The target was a Sel1 repeat family protein from Alphaproteobacteria.

Target sequence: MFFRRKLLRLSVICFGTMGASLVSLAQENADLPDLRRAYDLGEPGAALALGTALLESDEDAQWAQAIALLEQAASQGAPVYLLIADAYRDGLGVPVNLEKAANWYRIGAETGDGLAQFELGRMYLEGLGLTRDMVQAALYLQLASDRLTDPRLKEDAEAALAHAKWGADWKDWQEVKLLLQSWKPKRLSDLLN

Starting minibinder: MSKFSKRRFKVRLVFAALEMAENPEEFGLDSFSKEDVAEFLGLSLEEVEEYEEEYRSYYGSSR

The two are predicted to dock like this:
Amino acid sequence: MFFRRKLLRLSVICFGTMGASLVSLAQENADLPDLRRAYDLGEPGAALALGTALLESDEDAQWAQAIALLEQAASQGAPVYLLIADAYRDGLGVPVNLEKAANWYRIGAETGDGLAQFELGRMYLEGLGLTRDMVQAALYLQLASDRLTDPRLKEDAEAALAHAKWGADWKDWQEVKLLLQSWKPKRLSDLLN
Amino acid sequence: MSKFSKRRFKVRLVFAALEMAENPEEFGLDSFSKEDVAEFLGLSLEEVEEYEEEYRSYYGSSR
Repeated sequence: MFFRRKLLRLSVICFGTMGASLVSLAQENADLPDLRRAYDLGEPGAALALGTALLESDEDAQWAQAIALLEQAASQGAPVYLLIADAYRDGLGVPVNLEKAANWYRIGAETGDGLAQFELGRMYLEGLGLTRDMVQAALYLQLASDRLTDPRLKEDAEAALAHAKWGADWKDWQEVKLLLQSWKPKRLSDLLN
Repeated sequence: MSKFSKRRFKVRLVFAALEMAENPEEFGLDSFSKEDVAEFLGLSLEEVEEYEEEYRSYYGSSR
């Protein structure tokens, strides 16, 4: 009953929602073969649904497969960019790859995600996976400080921002001010081509 | 490593689903309720609401 109602509603909507219905059905009466079949048929949201289900596995091979599916889902517009970036940063289900981590954090940061801006800003500050850049670090750390409401994260962003400011000259500060003035969030769909 | 890693990724999945619920149009959805989040993640509504408290501690009332 819920399955048919939710599936009919989801078939009108292009992505994500179809996957949510399939995952909910699988979670209640779980059958990974049904999720794999949906994925093999190219059903919208199937990568997200199958990846989510496999993340519950204790097997390393299924965990690695879960991360690959969730990365595919992120490329298709699912907002799991922080999960994928964290996976590449820490080597969770994939080998460490700081360049890929920075790229996924940048996707989130450009859409206005304060946690992604904090992580990207720190990576610019320390040259992790990208060329060290105090202007970009200060830009994203300031954006993060303005957006994050958790007092500890806000304090951490301010401390990292102060470190970036210490390492910069006055021309850099003029550039940061101009970048902040003109900065606008982008839509996730515009970043994923 | 699997217990800590699973919890971290569960938190990230819940955050993603809550973002979809907050801005369903951006993801091609007509609607996406907290009940839909719960069904998607195999969680109770109460569990979703507990994660939502953590979500709001990072992002406030809106993203």

Every structure and outcome here was computed, and none was measured in an assay.

The first mutant combined K6->M and A16->V in the binder's first helix. K6 had formed a salt bridge with the target's D58, hydrogen bonded to the backbone of E56 and S57, and rested on W63, while A16 sat against the target's P79 and V80. Following these mutations, the binder was predicted to bind far less tightly. No reliable pose emerged. Methionine cannot make lysine's polar contacts, and valine may have crowded a snug spot, but either could have been responsible.

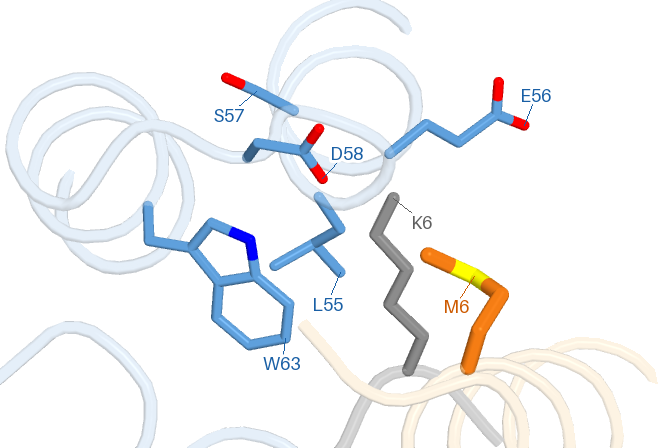
K6->M near the target's E56, S57, D58 and W63, with the old side chain gray, the new one orange and target residues blue. Here and below, any dashes link polar atoms that lie close in one sampled model; the description keeps to bonds found in a majority of the models.

Next came R8->E with A16->G. Binder R8 had paired with the target's D90, close to the like-charged R89, and A16 touched the target's P79 and V80. This binder was a much weaker predicted hit than the incumbent, still the starting design, and had no dependable pose. Glutamate would be expected to repel D90, while glycine removes packing and tends to loosen a helix. The two effects could not be separated.

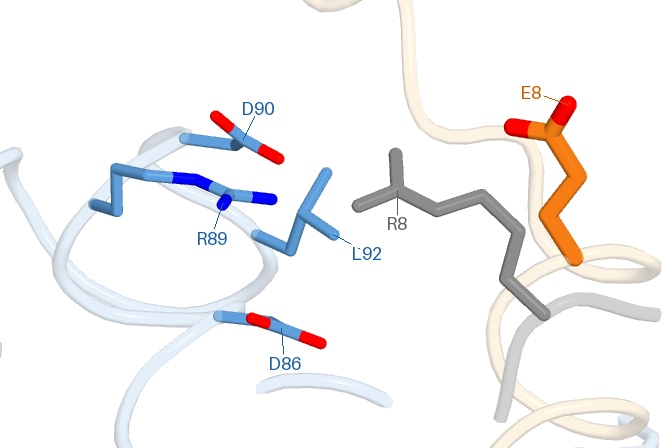
R8->E beside the target's D86, R89 and D90.

K10->M replaced a first-helix lysine that formed a salt bridge with the target's E56. The predicted binding verdict was strongly unfavorable, and the complex could not be modelled with confidence. Methionine keeps much of lysine's length but none of its charge, so that ion pair probably helped hold the helix in place.

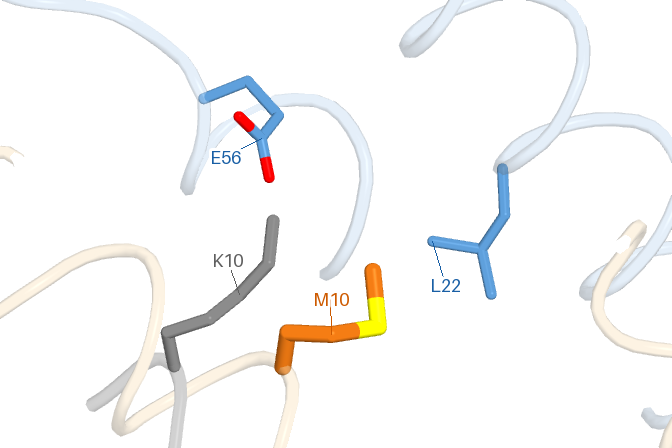
K10->M with the target's E56 and L22.

S31->T changed a binder loop residue with no consistent target contact. The mutant was expected to bind about as tightly as the incumbent and was not kept. Threonine stayed clear of the target too, which likely explains the indifference, although binder M1 picked up the target's L92.

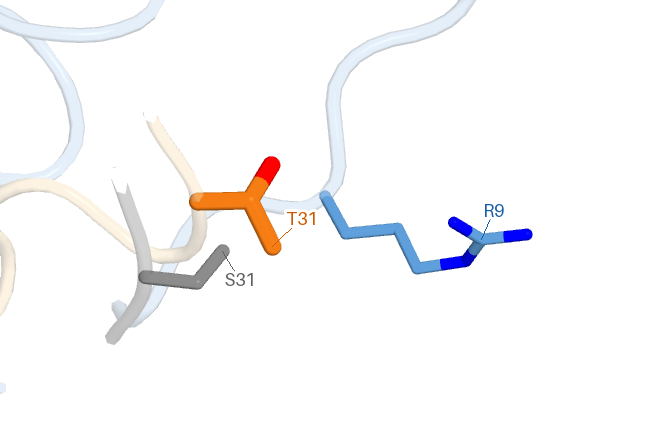
S31->T with the target's R9.

L13->W and E19->D were tried together in the first helix. L13 had nestled against the target's L55 and L83, while E19 lay on the target's P79 and hydrogen bonded to Y81, near the like-charged D113. The pair gave a far weaker computed hit, with no trustworthy pose. Tryptophan may have been too bulky for the leucine patch, or aspartate too short to reach Y81.

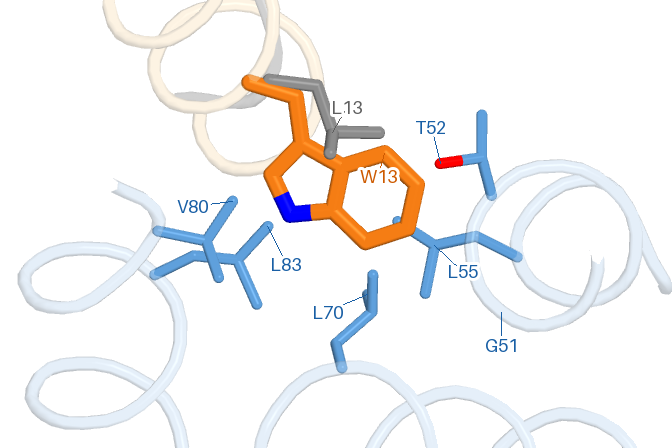
L13->W, laid onto the earlier design's pose, among the target's T52, L55, L70 and L83.

E39->K reversed a charge in the binder's second helix, where the glutamate only grazed the target's K6 and V23. Here the predicted verdict was favorable, and the mutant became the incumbent. The lysine merely brushed the target's A26, Q27 and N29, while binder F32 gained packing on the target's L22. Neighboring surfaces may have settled together better, but the lysine's own contacts did not explain the gain.

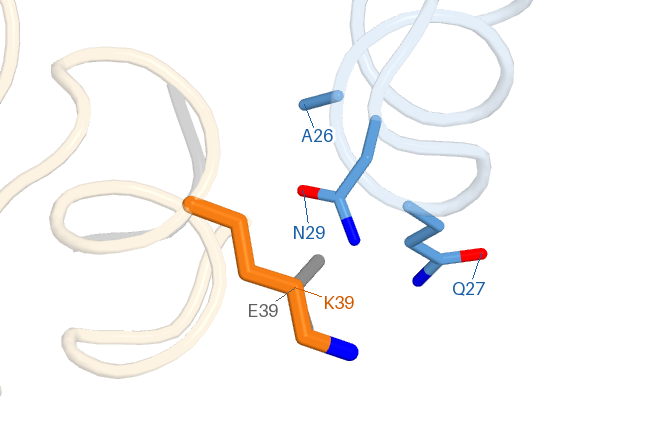
E39->K, with the old binder laid onto the new pose, near the target's A26, Q27 and N29.

R12->Y altered a first-helix arginine that lay across the target's L82 and L83 and formed a salt bridge with D86. With this mutation the binder was predicted to bind more tightly, so it was carried forward alongside K39. Tyrosine kept both leucine contacts, and it packed against and hydrogen bonded to the target's D86. An aromatic ring with a polar tip plausibly suited this mostly greasy patch better than a charged group did.

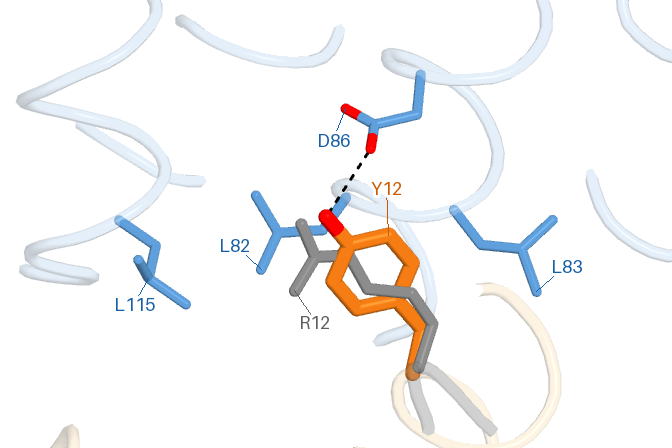
R12->Y against the target's L82, L83 and D86.

F40->I changed a second-helix residue that by now touched the target's L22, A26, L48, A49 and T52. The resulting binder was a weaker modelled hit than the incumbent. Of those partners, isoleucine retained only L22 and A26. Binder K39 gained packing on the target's A26, and binder Y58 lost it on the target's D150. Hydrophobicity alone seemed insufficient at position 40, where the ring's reach had bridged two target helices.

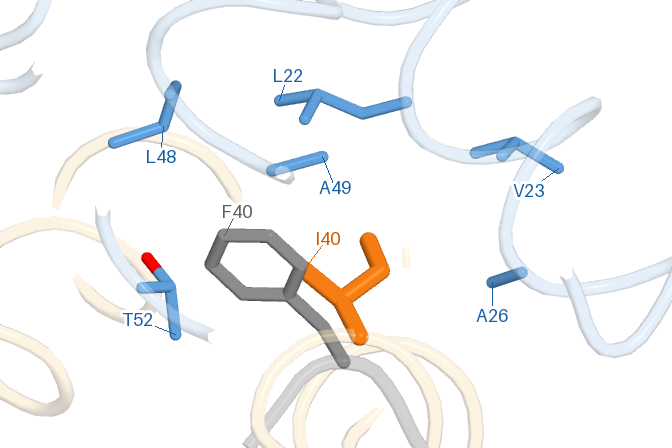
F40->I among the target's L22, A26, L48, A49 and T52.

S5->W was paired with L13->N, both in the first helix. S5 had touched the target's L92, and L13 was then surrounded by the target's T52, L55, L70 and L83. The computed verdict was heavily unfavorable. Tryptophan reached the target's D90 as well as L92, but asparagine only skimmed T52, L55, V80 and L83. Binder R8 also lost its salt bridge to the target's D90. A polar amide in a hydrophobic pocket was a likely cost, though the tryptophan may have disturbed R8 too.

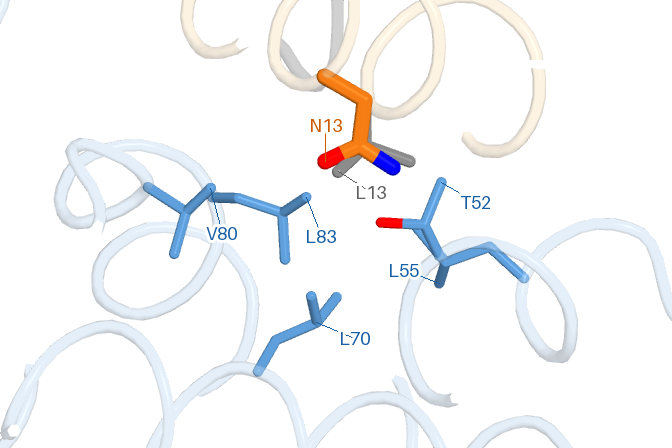
L13->N among the target's T52, L55, L70, V80 and L83.

K10->M was then made on the incumbent carrying Y12 and K39, where the lysine still paired with the target's E56. The binder was again predicted to bind far less tightly, without a credible pose. The same result in two backgrounds strengthened the inference that this charge mattered.

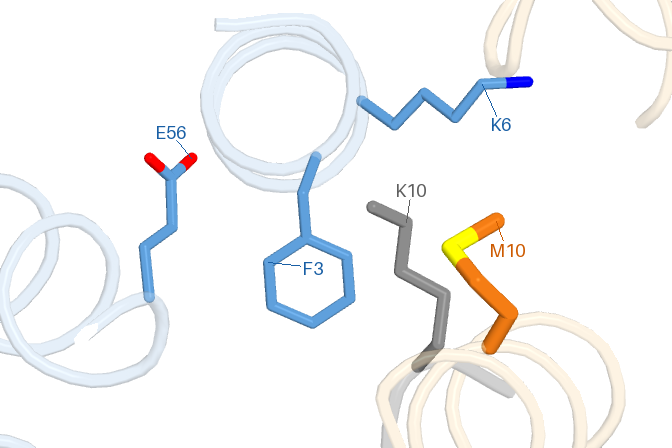
K10->M with the target's F3, K6 and E56.

F9->M and A17->L came next, both in the first helix. F9 had sat among the target's L55, W63, I67, L83, A87 and L92, whereas A17 had no lasting contact. This binder was a stronger predicted hit and became the incumbent, keeping both mutations. Methionine touched the target's W63, L83, D86 and L92, and leucine just reached L48. Binder K10 and A16 gained packing on the target's E56 and V80, respectively. Meanwhile, binder K6 lost its hydrogen bond to the target's E56, Y12 its hydrogen bond to D86, and L13 its contact with L83. Flexible methionine may have let the helix reseat, or leucine may have stabilized it, but neither was tested alone.

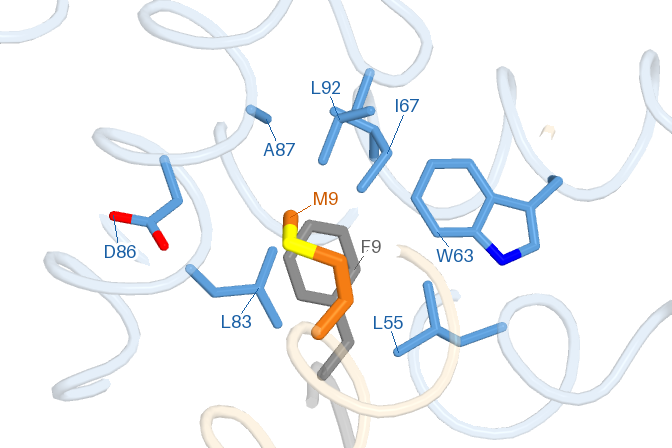
F9->M among the target's L55, W63, L83, D86 and L92.

K39->Q removed the charge from the second-helix lysine that lightly touched the target's A26, Q27 and N29. The predicted verdict was neutral, and the incumbent stayed. Glutamine packed against the target's Q27, suggesting that this peripheral site did not need a positive charge.

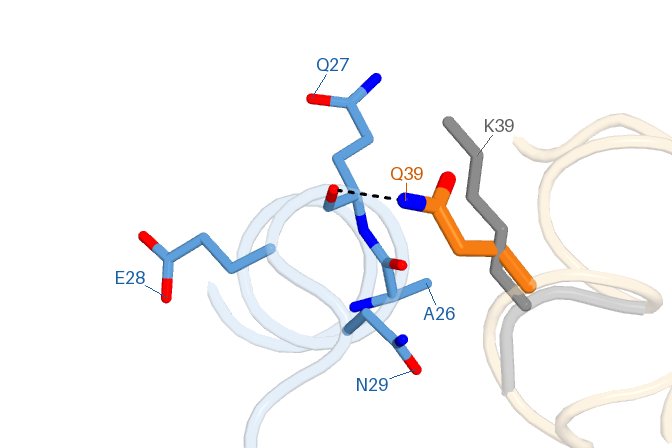
K39->Q near the target's A26, Q27 and N29.

K39->E restored the original glutamate in place of that same lysine. The mutant was expected to bind about as tightly as the incumbent, so K39 remained. Glutamate formed a salt bridge with the target's R9 and binder R63 gained packing on the target's D113, while binder M20 and F32 lost the target's L48 and L22, respectively. These changes may have cancelled out. The earlier advantage of lysine apparently depended on the rest of the design.

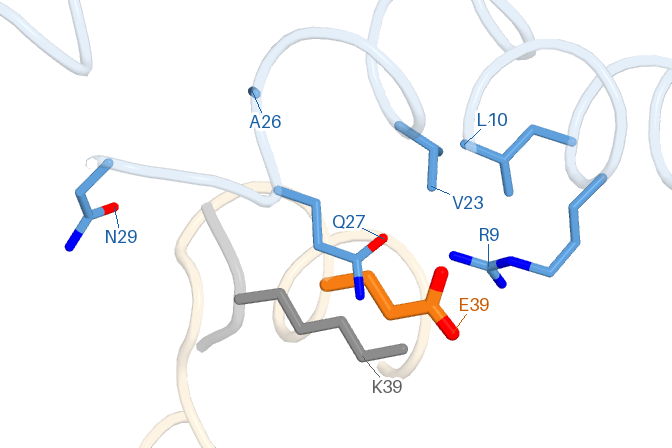
K39->E with the target's R9, A26, Q27 and N29.

F27->Q and F32->W changed the loop after the binder's first helix. F27 had rested on the target's F15, P79 and L188, and F32 on its L22. The double mutant was a far weaker computed hit. Glutamine held no stable contact, although tryptophan spread over the target's L22, V23 and A26. Binder L13 also regained the target's L83 but lost T52 and L55. Losing the F27 ring was a plausible cause, but the larger tryptophan could also have shifted the binder.

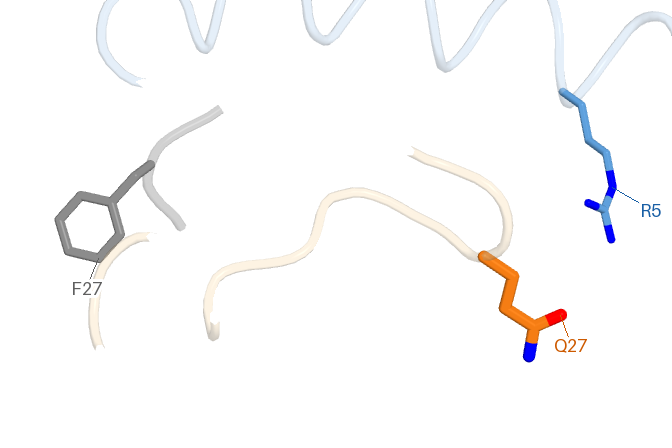
F27->Q, with the old binder laid onto the new pose, shown with the target's R5.

M9->Y was combined with R63->K. M9, in the first helix, had touched the target's W63, L83, D86 and L92. R63, at the binder's C-terminus, had hydrogen bonded to the target's Y81 and formed a salt bridge with D113. The modelled verdict was unfavorable. Tyrosine kept methionine's partners and added the target's A87 and a hydrogen bond to D90, but lysine made no persistent contact. Arginine's longer, forked head may have been needed, though a bulky ring at position 9 could also have contributed.

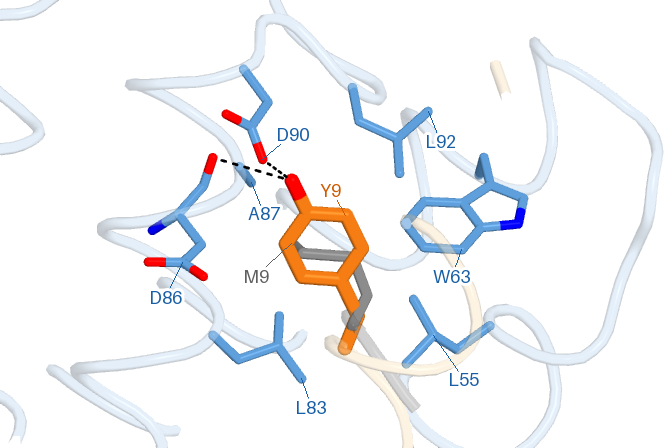
M9->Y among the target's W63, L83, D86, A87, D90 and L92.

F27->Q was also tried with Y59->D. Loop residue F27 had lain on the target's F15, P79 and L188, while Y59, in the third helix, packed on the target's D113 and L115 and hydrogen bonded to D113. Following these mutations, predicted binding was far weaker. Glutamine again lost touch with the target, and aspartate put a negative charge beside the target's D113. Binder L13 also left the target's L55. Lost aromatic packing and charge repulsion probably both hurt, though neither was isolated.

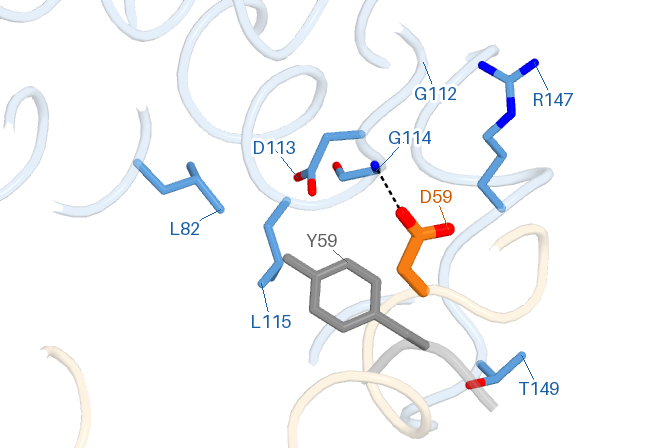
Y59->D near the target's D113, L115 and T149.

The best design overall carried F9->M, R12->Y, A17->L and E39->K. It was predicted to bind far better than the start, with a confidently modelled interface.

Final sequence: MSKFSKRRMKVYLVFALLEMAENPEEFGLDSFSKEDVAKFLGLSLEEVEEYEEEYRSYYGSSR

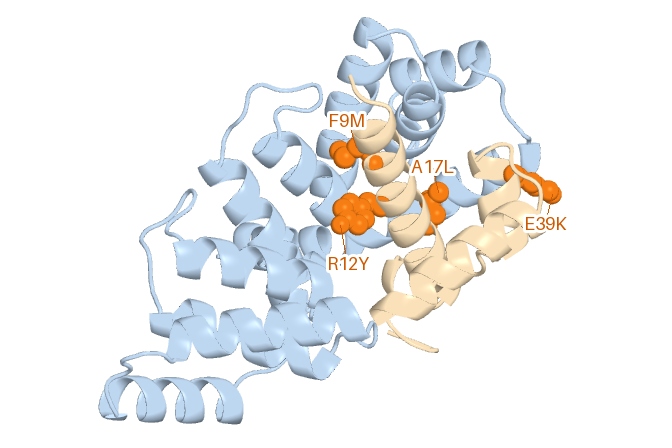
The whole final complex, with the target pale blue, the binder pale orange and side chains that differ from the start as orange spheres.

The predictions favored a binder whose first helix laid hydrophobic side chains along the target: M9 on W63, L83 and L92, Y12 on L82 and L83, L13 on T52 and L55, and a small A16 on P79 and V80. Positive charges flanked this strip, with binder K6, R8 and K10 meeting the target's D58, D86/D90 and E56, respectively. Binder F27 and F40 supplied aromatic packing around the target's F15/P79 and L22/L48. At the C-terminal end, the binder's backbone hydrogen bonded to the target's T149 and D150, Y58 and Y59 covered its L115, and Y59 and R63 engaged its D113.

The clearest single-mutation preferences were for keeping K10's charge and F40's ring, and for tyrosine over arginine at position 12. Paired mutations argued, less directly, against polar residues at binder positions 13 and 27, resizing L13 or A16, giving up K6 or R63, and placing acids beside the target's D90 or D113. Position 31 tolerated a conservative swap, and position 39 accepted a positive, neutral or negative side chain in the final background.